# Reading a minibinder interface on a bacterial peroxiredoxin, swap by swap

The surface covered here is a patch of thioredoxin-dependent peroxiredoxin from Streptomyces ipomoeae: a strand rich in lysine with a tyrosine in its middle, the loops beside it, and the start of a nearby helix. Peroxiredoxins use a reactive cysteine to break down peroxides. The binder is a 66-residue helical minibinder. Structures and verdicts alike are computed, not measured.

Target sequence: MSERLQPGDVAPAFTLPDADGNEVSLSDHKGRKVIVYFYPAALTPGCTKQACDFTDNLDLLAGAGYDVIGISPDTPEKLAKFREKESLKVTLLGDPDKQVLDAYGAFGEKKNYGKTYMGVIRSTIVVDEEGKVERALYNVRATGHVAKIIKDLGI

Starting design, the first parent: DEEEEEQVLDLTENMMNEDNFDYIFNTFFGGASRRRRRRMRRRLRRYLRGEDSRRFRRYLRRILRQ

In the starting model, the binder's helix 1 does most of the work, reaching target Pro40, Thr44, Lys110, Tyr117 and Arg141. Helix 2 leans on target Tyr117, and Leu64 in helix 4 touches target Tyr113.

## 1. Leu9Asp and Asn17Ser

This pair is neither favored nor disfavored by the calculation, so the parent stays. Binder Leu9, in helix 1, rests on target Pro45, and Asn17, in the loop after it, rests on target Pro73. Asp9 and Ser17 hold neither contact. Each residue met the target at only one place, which may be why losing both costs so little.

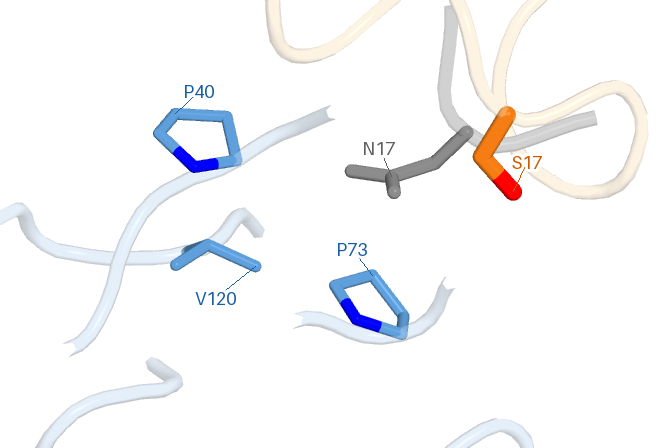
Close-up of Asn17Ser, with the old side chain gray, the new one orange, and target Pro40, Pro73 and Val120 blue. Here and below, any dashes link polar atoms that lie close in one sampled model; the discussion ignores those that don't recur across predictions.

## 2. Asp10Glu and Glu13Asp

The calculation sees no real difference here, and the parent is unchanged. Both helix 1 positions stay acidic. Glu10 keeps the salt bridge to target Lys110 and adds one to target Arg122. Asp13 keeps its salt bridge to Arg122 and its hydrogen bonds to target Thr44 and the backbone of Gly46 and Cys47. Preserved charge probably explains the tie.

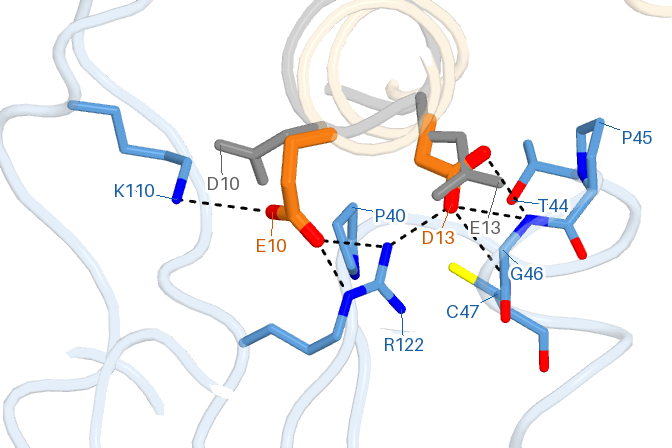
Close-up of Glu13Asp and Asp10Glu beside target Pro40, Thr44, Pro45, Gly46, Cys47, Lys110 and Arg122.

## 3. Glu13Ile, Phe28Tyr and Leu64Met

This trio is strongly disfavored by the calculation, and the parent stays. No reliable placement comes out of the model, so there are no new contacts to read. In the parent, Glu13 bonds with target Thr44 and Arg122, Phe28 in helix 2 packs against target Asn112, Lys115 and Tyr117, and Leu64 touches target Tyr113. Ile13 can offer neither charge nor hydrogen bonds from its side chain, a likely part of the loss, though the three swaps are not separated.

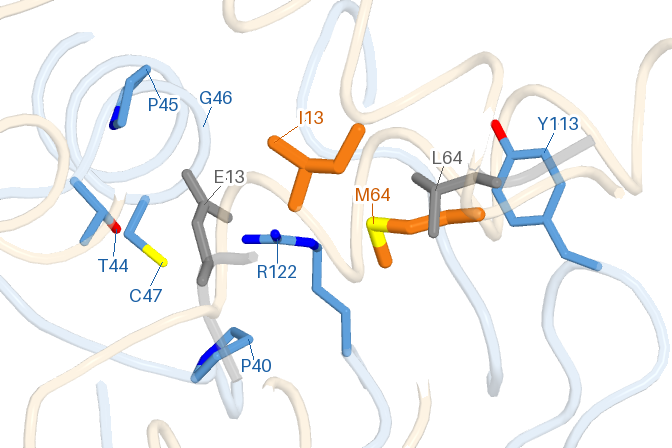
Close-up of Glu13Ile and Leu64Met, laid onto the earlier design's pose, with target Pro40, Thr44, Pro45, Gly46, Cys47, Tyr113 and Arg122.

## 4. Glu2Gln, Asn14Met and Leu64Phe

Again the calculation calls it level, and the parent is kept. In helix 1, Gln2 nearly loses touch with target Arg141. Met14 still packs on target Tyr117 and Gly119 but gives up Pro40 and the hydrogen bond to the backbone of Val120. Phe64 holds on to target Tyr113. Binder Asp10 picks up hydrogen bonds to target Asn112 and Tyr117, which may offset the losses.

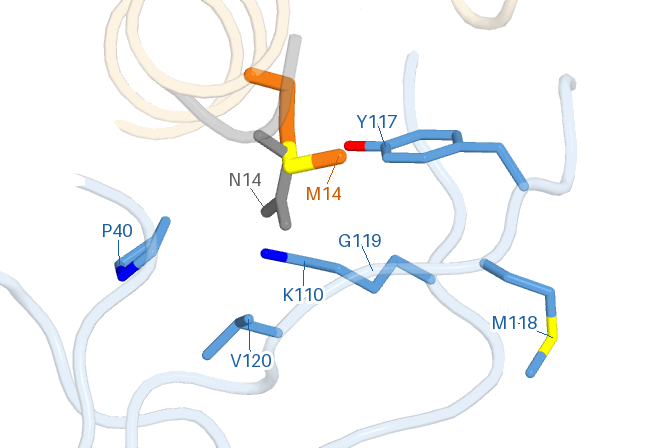
Close-up of Asn14Met beside target Pro40, Lys110, Tyr117, Met118, Gly119 and Val120.

## 5. Glu4Phe, Asn14Trp and Ile24Tyr

The three together are strongly disfavored by the calculation; the parent does not change. The model finds no trustworthy pose. Before the swaps, Glu4 hydrogen-bonds to target Tyr113, Asn14 sits among Pro40, Tyr117 and Gly119, and Ile24 in helix 2 lies on Tyr117. Three bulky aromatic side chains arriving at once may simply be too much for this surface.

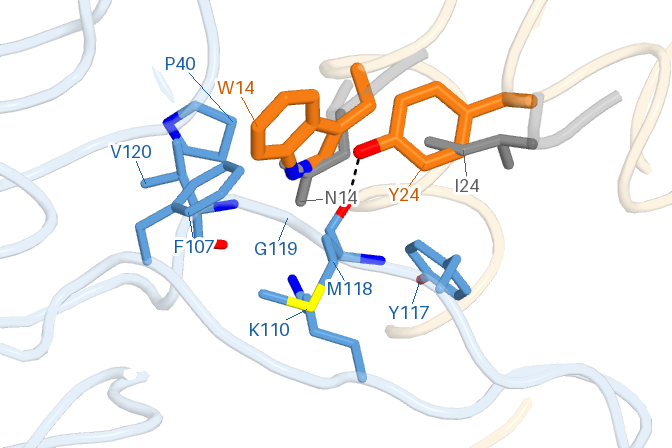
Close-up of Asn14Trp and Ile24Tyr beside target Pro40, Phe107, Lys110, Tyr117, Met118, Gly119 and Val120.

## 6. Glu6Gln and Leu48Arg

This pair is favored by the calculation and becomes the new parent. Gln6, in helix 1, still packs on target Arg141 and hydrogen-bonds to the backbone of Ala142, though it drops its bonds to Thr143. In helix 3, Leu48 hardly met the target; Arg48 forms a salt bridge with target Asp74, packs on Leu43 and bonds to the backbone of Ala42, despite sitting close to the like charge of Lys78. The new arginine contacts plausibly help, but the two swaps are not tested apart.

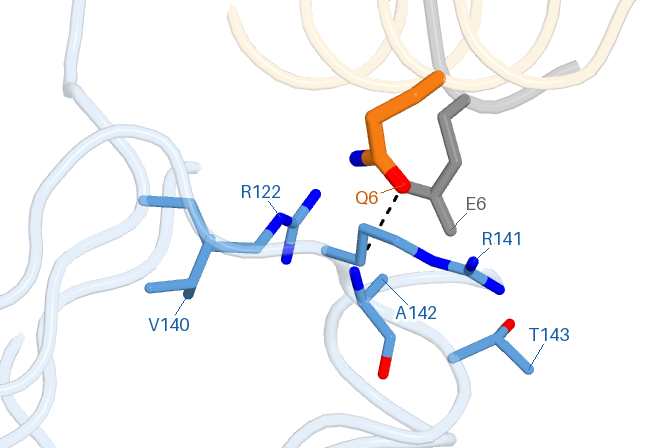
Close-up of Glu6Gln beside target Arg122, Val140, Arg141, Ala142 and Thr143.

## 7. Val8Glu and Glu18Pro

The result is a draw by the calculation, so the step 6 design remains the parent. Glu8, in helix 1, keeps Val8's packing on target Tyr113 and adds a hydrogen bond to it. Meanwhile binder Glu4 loses its own contacts with that same tyrosine, so one change may cancel the other. Position 18, at the start of helix 2, has no steady contact either way.

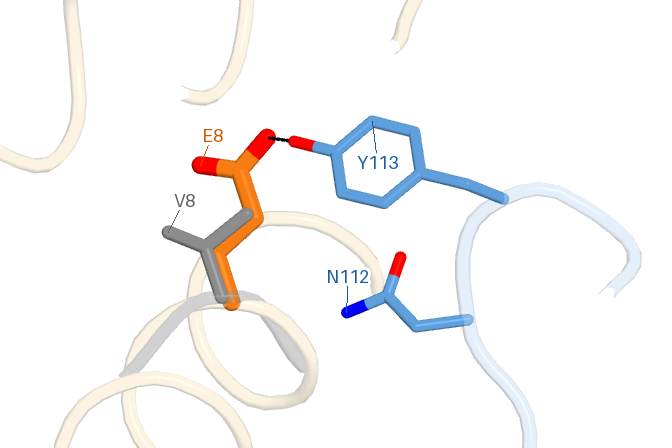
Close-up of Val8Glu beside target Asn112 and Tyr113.

## 8. Glu2Ala, Asp10Lys and Glu13Ala

This set is strongly disfavored by the calculation, and the parent holds. No dependable pose is left to inspect. The parent's three acids, all in helix 1, make salt bridges: Glu2 to target Arg141, Asp10 to Lys110 and Arg122, Glu13 to Arg122. Removing all three negative charges, and putting a lysine opposite Lys110, probably turns attraction into repulsion.

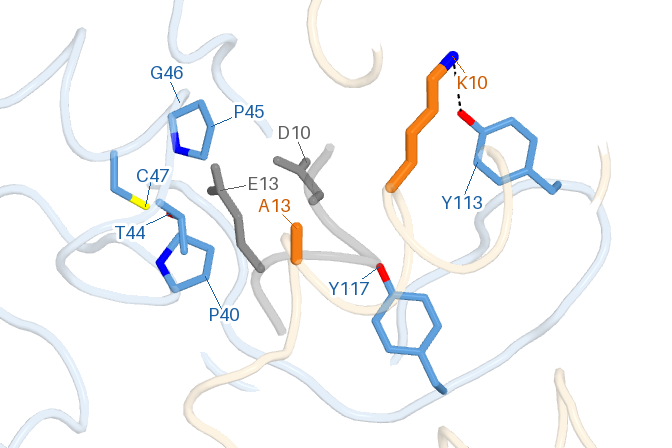
Close-up of Glu13Ala and Asp10Lys beside target Pro40, Thr44, Pro45, Gly46, Cys47, Tyr113 and Tyr117.

## 9. Gln6Trp, Asn14Tyr and Asn17Tyr

The calculation strongly disfavors this trio too, and the parent is retained. This time there is a pose. Trp6 packs on target Arg141 and Thr143 but loses the hydrogen bond to the backbone of Ala142. Tyr14 trades Pro40 and Val120 for a bond to the backbone of Met118. Tyr17 gains contacts with target Ala41 and Asp74. Elsewhere, binder Asp10 loses its salt bridge to Arg122. The added bulk may cost the helix some of its better polar contacts.

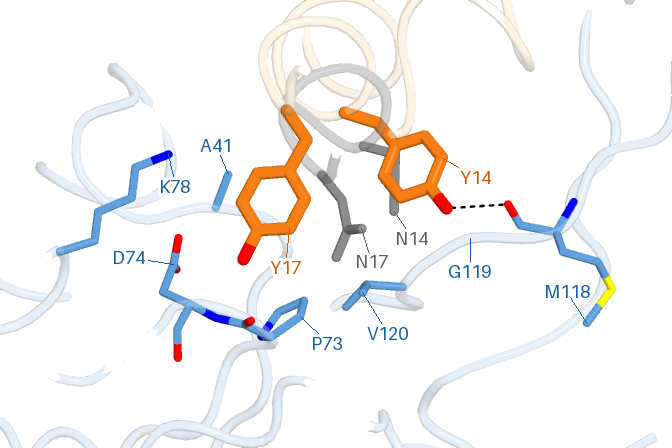
Close-up of Asn14Tyr and Asn17Tyr beside target Ala41, Pro73, Asp74, Lys78, Met118, Gly119 and Val120.

## 10. Leu9Val and Ile24Lys

This pair is strongly disfavored by the calculation; the parent stands. Val9 lets go of target Gly46. Lys24 still packs on target Tyr117 and even gains a hydrogen bond to the backbone of Met118, while neighboring Tyr23 loses its packing on Tyr117. A charged side chain is probably a poor replacement for a greasy one against that ring.

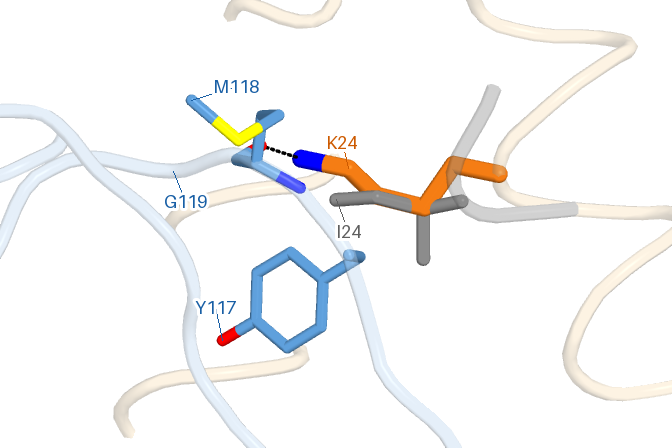
Close-up of Ile24Lys beside target Tyr117, Met118 and Gly119.

## 11. Gln6Glu and Ile63Leu

The pair is disfavored by the calculation, and the parent is unchanged. Glu6 keeps the old contacts and adds a salt bridge to target Arg141, so the contacts at this position do not explain the drop. Position 63, in helix 4, touches nothing steadily before or after. Small losses appear elsewhere, including binder Asn14's packing on target Val120.

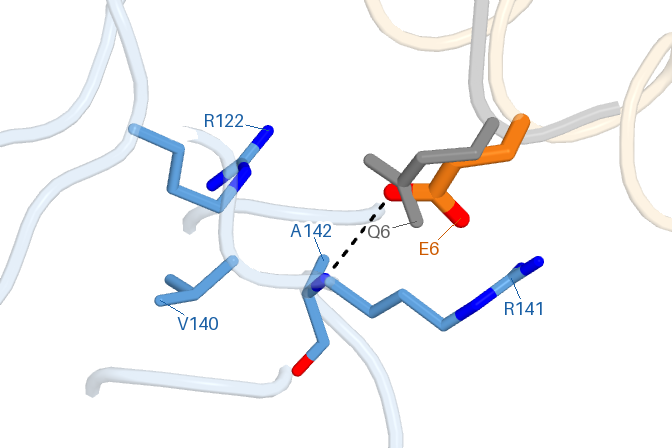
Close-up of Gln6Glu beside target Arg122, Val140, Arg141 and Ala142.

## 12. Val8Glu, Thr27Ile and Gly50Arg

This trio is favored by the calculation and becomes the new parent. Glu8 again bonds to target Tyr113, and Glu4 again lets it go. In helix 2, Thr27 had only faint contact; Ile27 packs on target Lys115 and Tyr117, where a larger greasy side chain plausibly fits better. Arg50, in helix 3, makes no steady contact. The new packing points to Ile27, but nothing here isolates its effect.

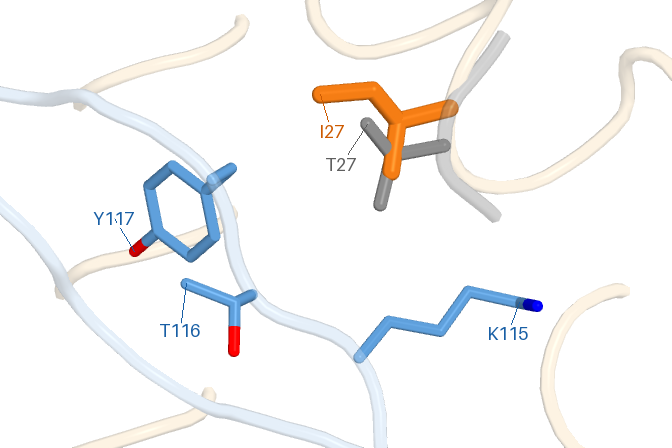
Close-up of Thr27Ile beside target Lys115, Thr116 and Tyr117.

## 13. Ser33Pro, Tyr47Met and Ser53Gly

These swaps are favored by the calculation, and the result is the new parent. The contacts offer little explanation. Position 33, in a loop, and position 47, in helix 3, do not steadily touch the target. Gly53, in helix 4, nearly gives up Ser53's packing on target Pro45, while binder Glu51 gains packing on target Leu43. Any benefit may lie within the binder itself.

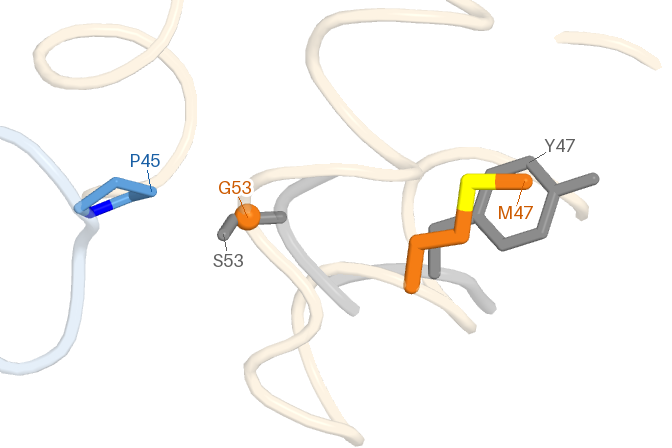
Close-up of Ser53Gly and Tyr47Met beside target Pro45.

## 14. Gln6Glu and Met47Tyr

Together these are strongly disfavored by the calculation, so the parent stays. Glu6 once more gains a salt bridge to target Arg141 and keeps its bond to the backbone of Ala142. Tyr47 still touches nothing steadily. Binder Glu8 loses its packing on target Tyr113, and Leu11 its backbone hydrogen bond to Tyr117, but these changes hardly account for so large a drop.

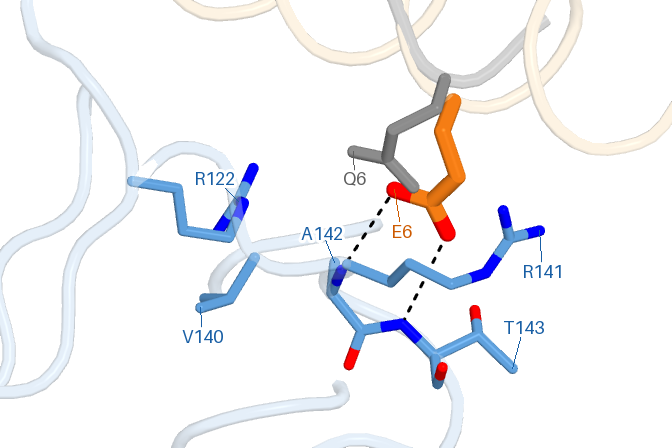
Close-up of Gln6Glu beside target Arg122, Val140, Arg141, Ala142 and Thr143.

## 15. Leu11Ser, Asn17Gly and Ile24Val

The trio is disfavored by the calculation, and the parent remains. Ser11, in helix 1, gains a hydrogen bond to target Asn112 and still meets Tyr117, as does Val24. Gly17 has only faint contacts, like Asn17 before it. Binder Glu8 loses target Tyr113, and Gln6 loses the backbone of Ala142. Smaller side chains at 11 and 24 probably cover Tyr117 less fully.

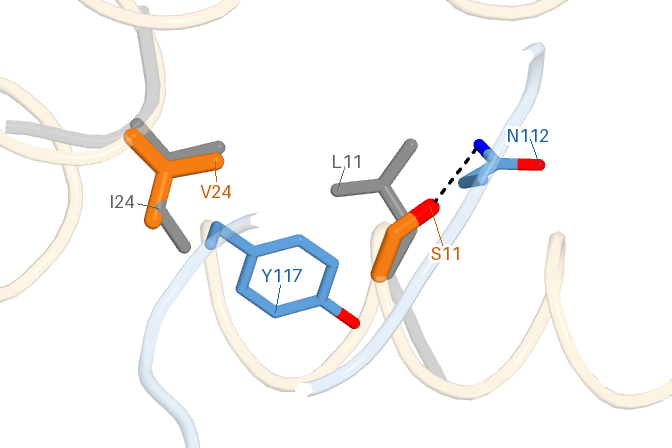
Close-up of Leu11Ser and Ile24Val beside target Asn112 and Tyr117.

## 16. Glu13Arg and Arg65Tyr

This pair is strongly disfavored by the calculation, and the parent is kept. No believable pose emerges. Glu13 had paired with target Arg122 and bonded to Thr44; Arg13 would set like charge against like. Arg65, in helix 4, had hydrogen-bonded to target Tyr113. The charge reversal is a likely cause, though Tyr65 could contribute.

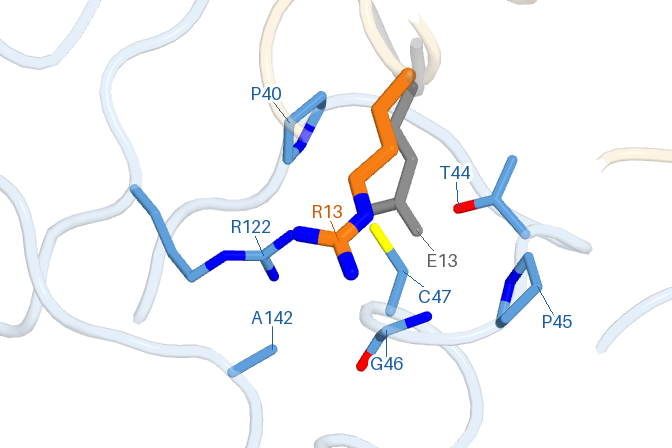
Close-up of Glu13Arg beside target Pro40, Thr44, Pro45, Gly46, Cys47, Arg122 and Ala142.

## The best design, and what this target wants

The overall best is the parent set in step 13, strongly favored over the starting design by the calculation.

Final design: DEEEEQQELDLTENMMNEDNFDYIFNIFFGGAPRRRRRRMRRRLRRMRRREDGRRFRRYLRRILRQ

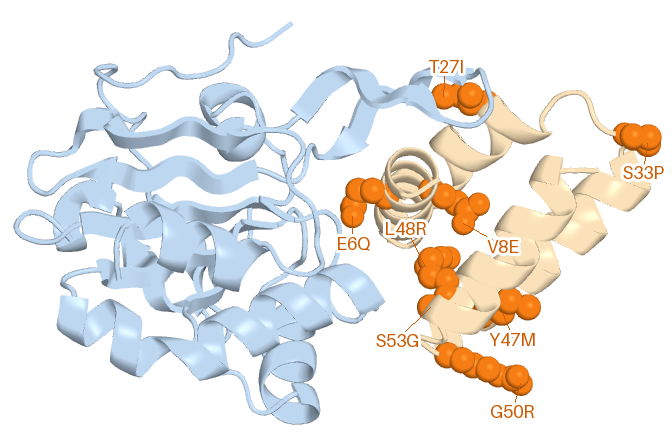
The whole final complex, target pale blue and binder pale orange, with side chains that differ from the start as orange spheres.

The predictions favor acids along the binder's helix 1, facing the target's basic residues. Position 13 is the clearest case: Asp holds level, while the sets containing Ile, Ala or Arg all fall hard, always with companions. Position 10 tolerates Glu, and Lys appears only in a failing set. More acid is not always better, though: Glu at position 6 sits in two losing pairs despite its extra salt bridge, so Gln looks the safer choice.

Against target Tyr117, the predictions favor greasy side chains: Leu11, Ile24 and Ile27, beside Phe28. At 24, the sets with Tyr, Lys or Val all lose. Position 14 suits Asn, with Met tolerated in one set and Trp and Tyr both in failing ones. Near target Tyr113, Glu8 and Arg65 supply hydrogen bonds, and Leu64 or Phe64 supplies packing.

At the edge, Arg48 can reach target Asp74. What the predictions warn against is positive charge facing Lys110 or Arg122, and bulky aromatics crowded into helix 1. These swaps all traveled in company, so treat each lesson as a lead to test alone.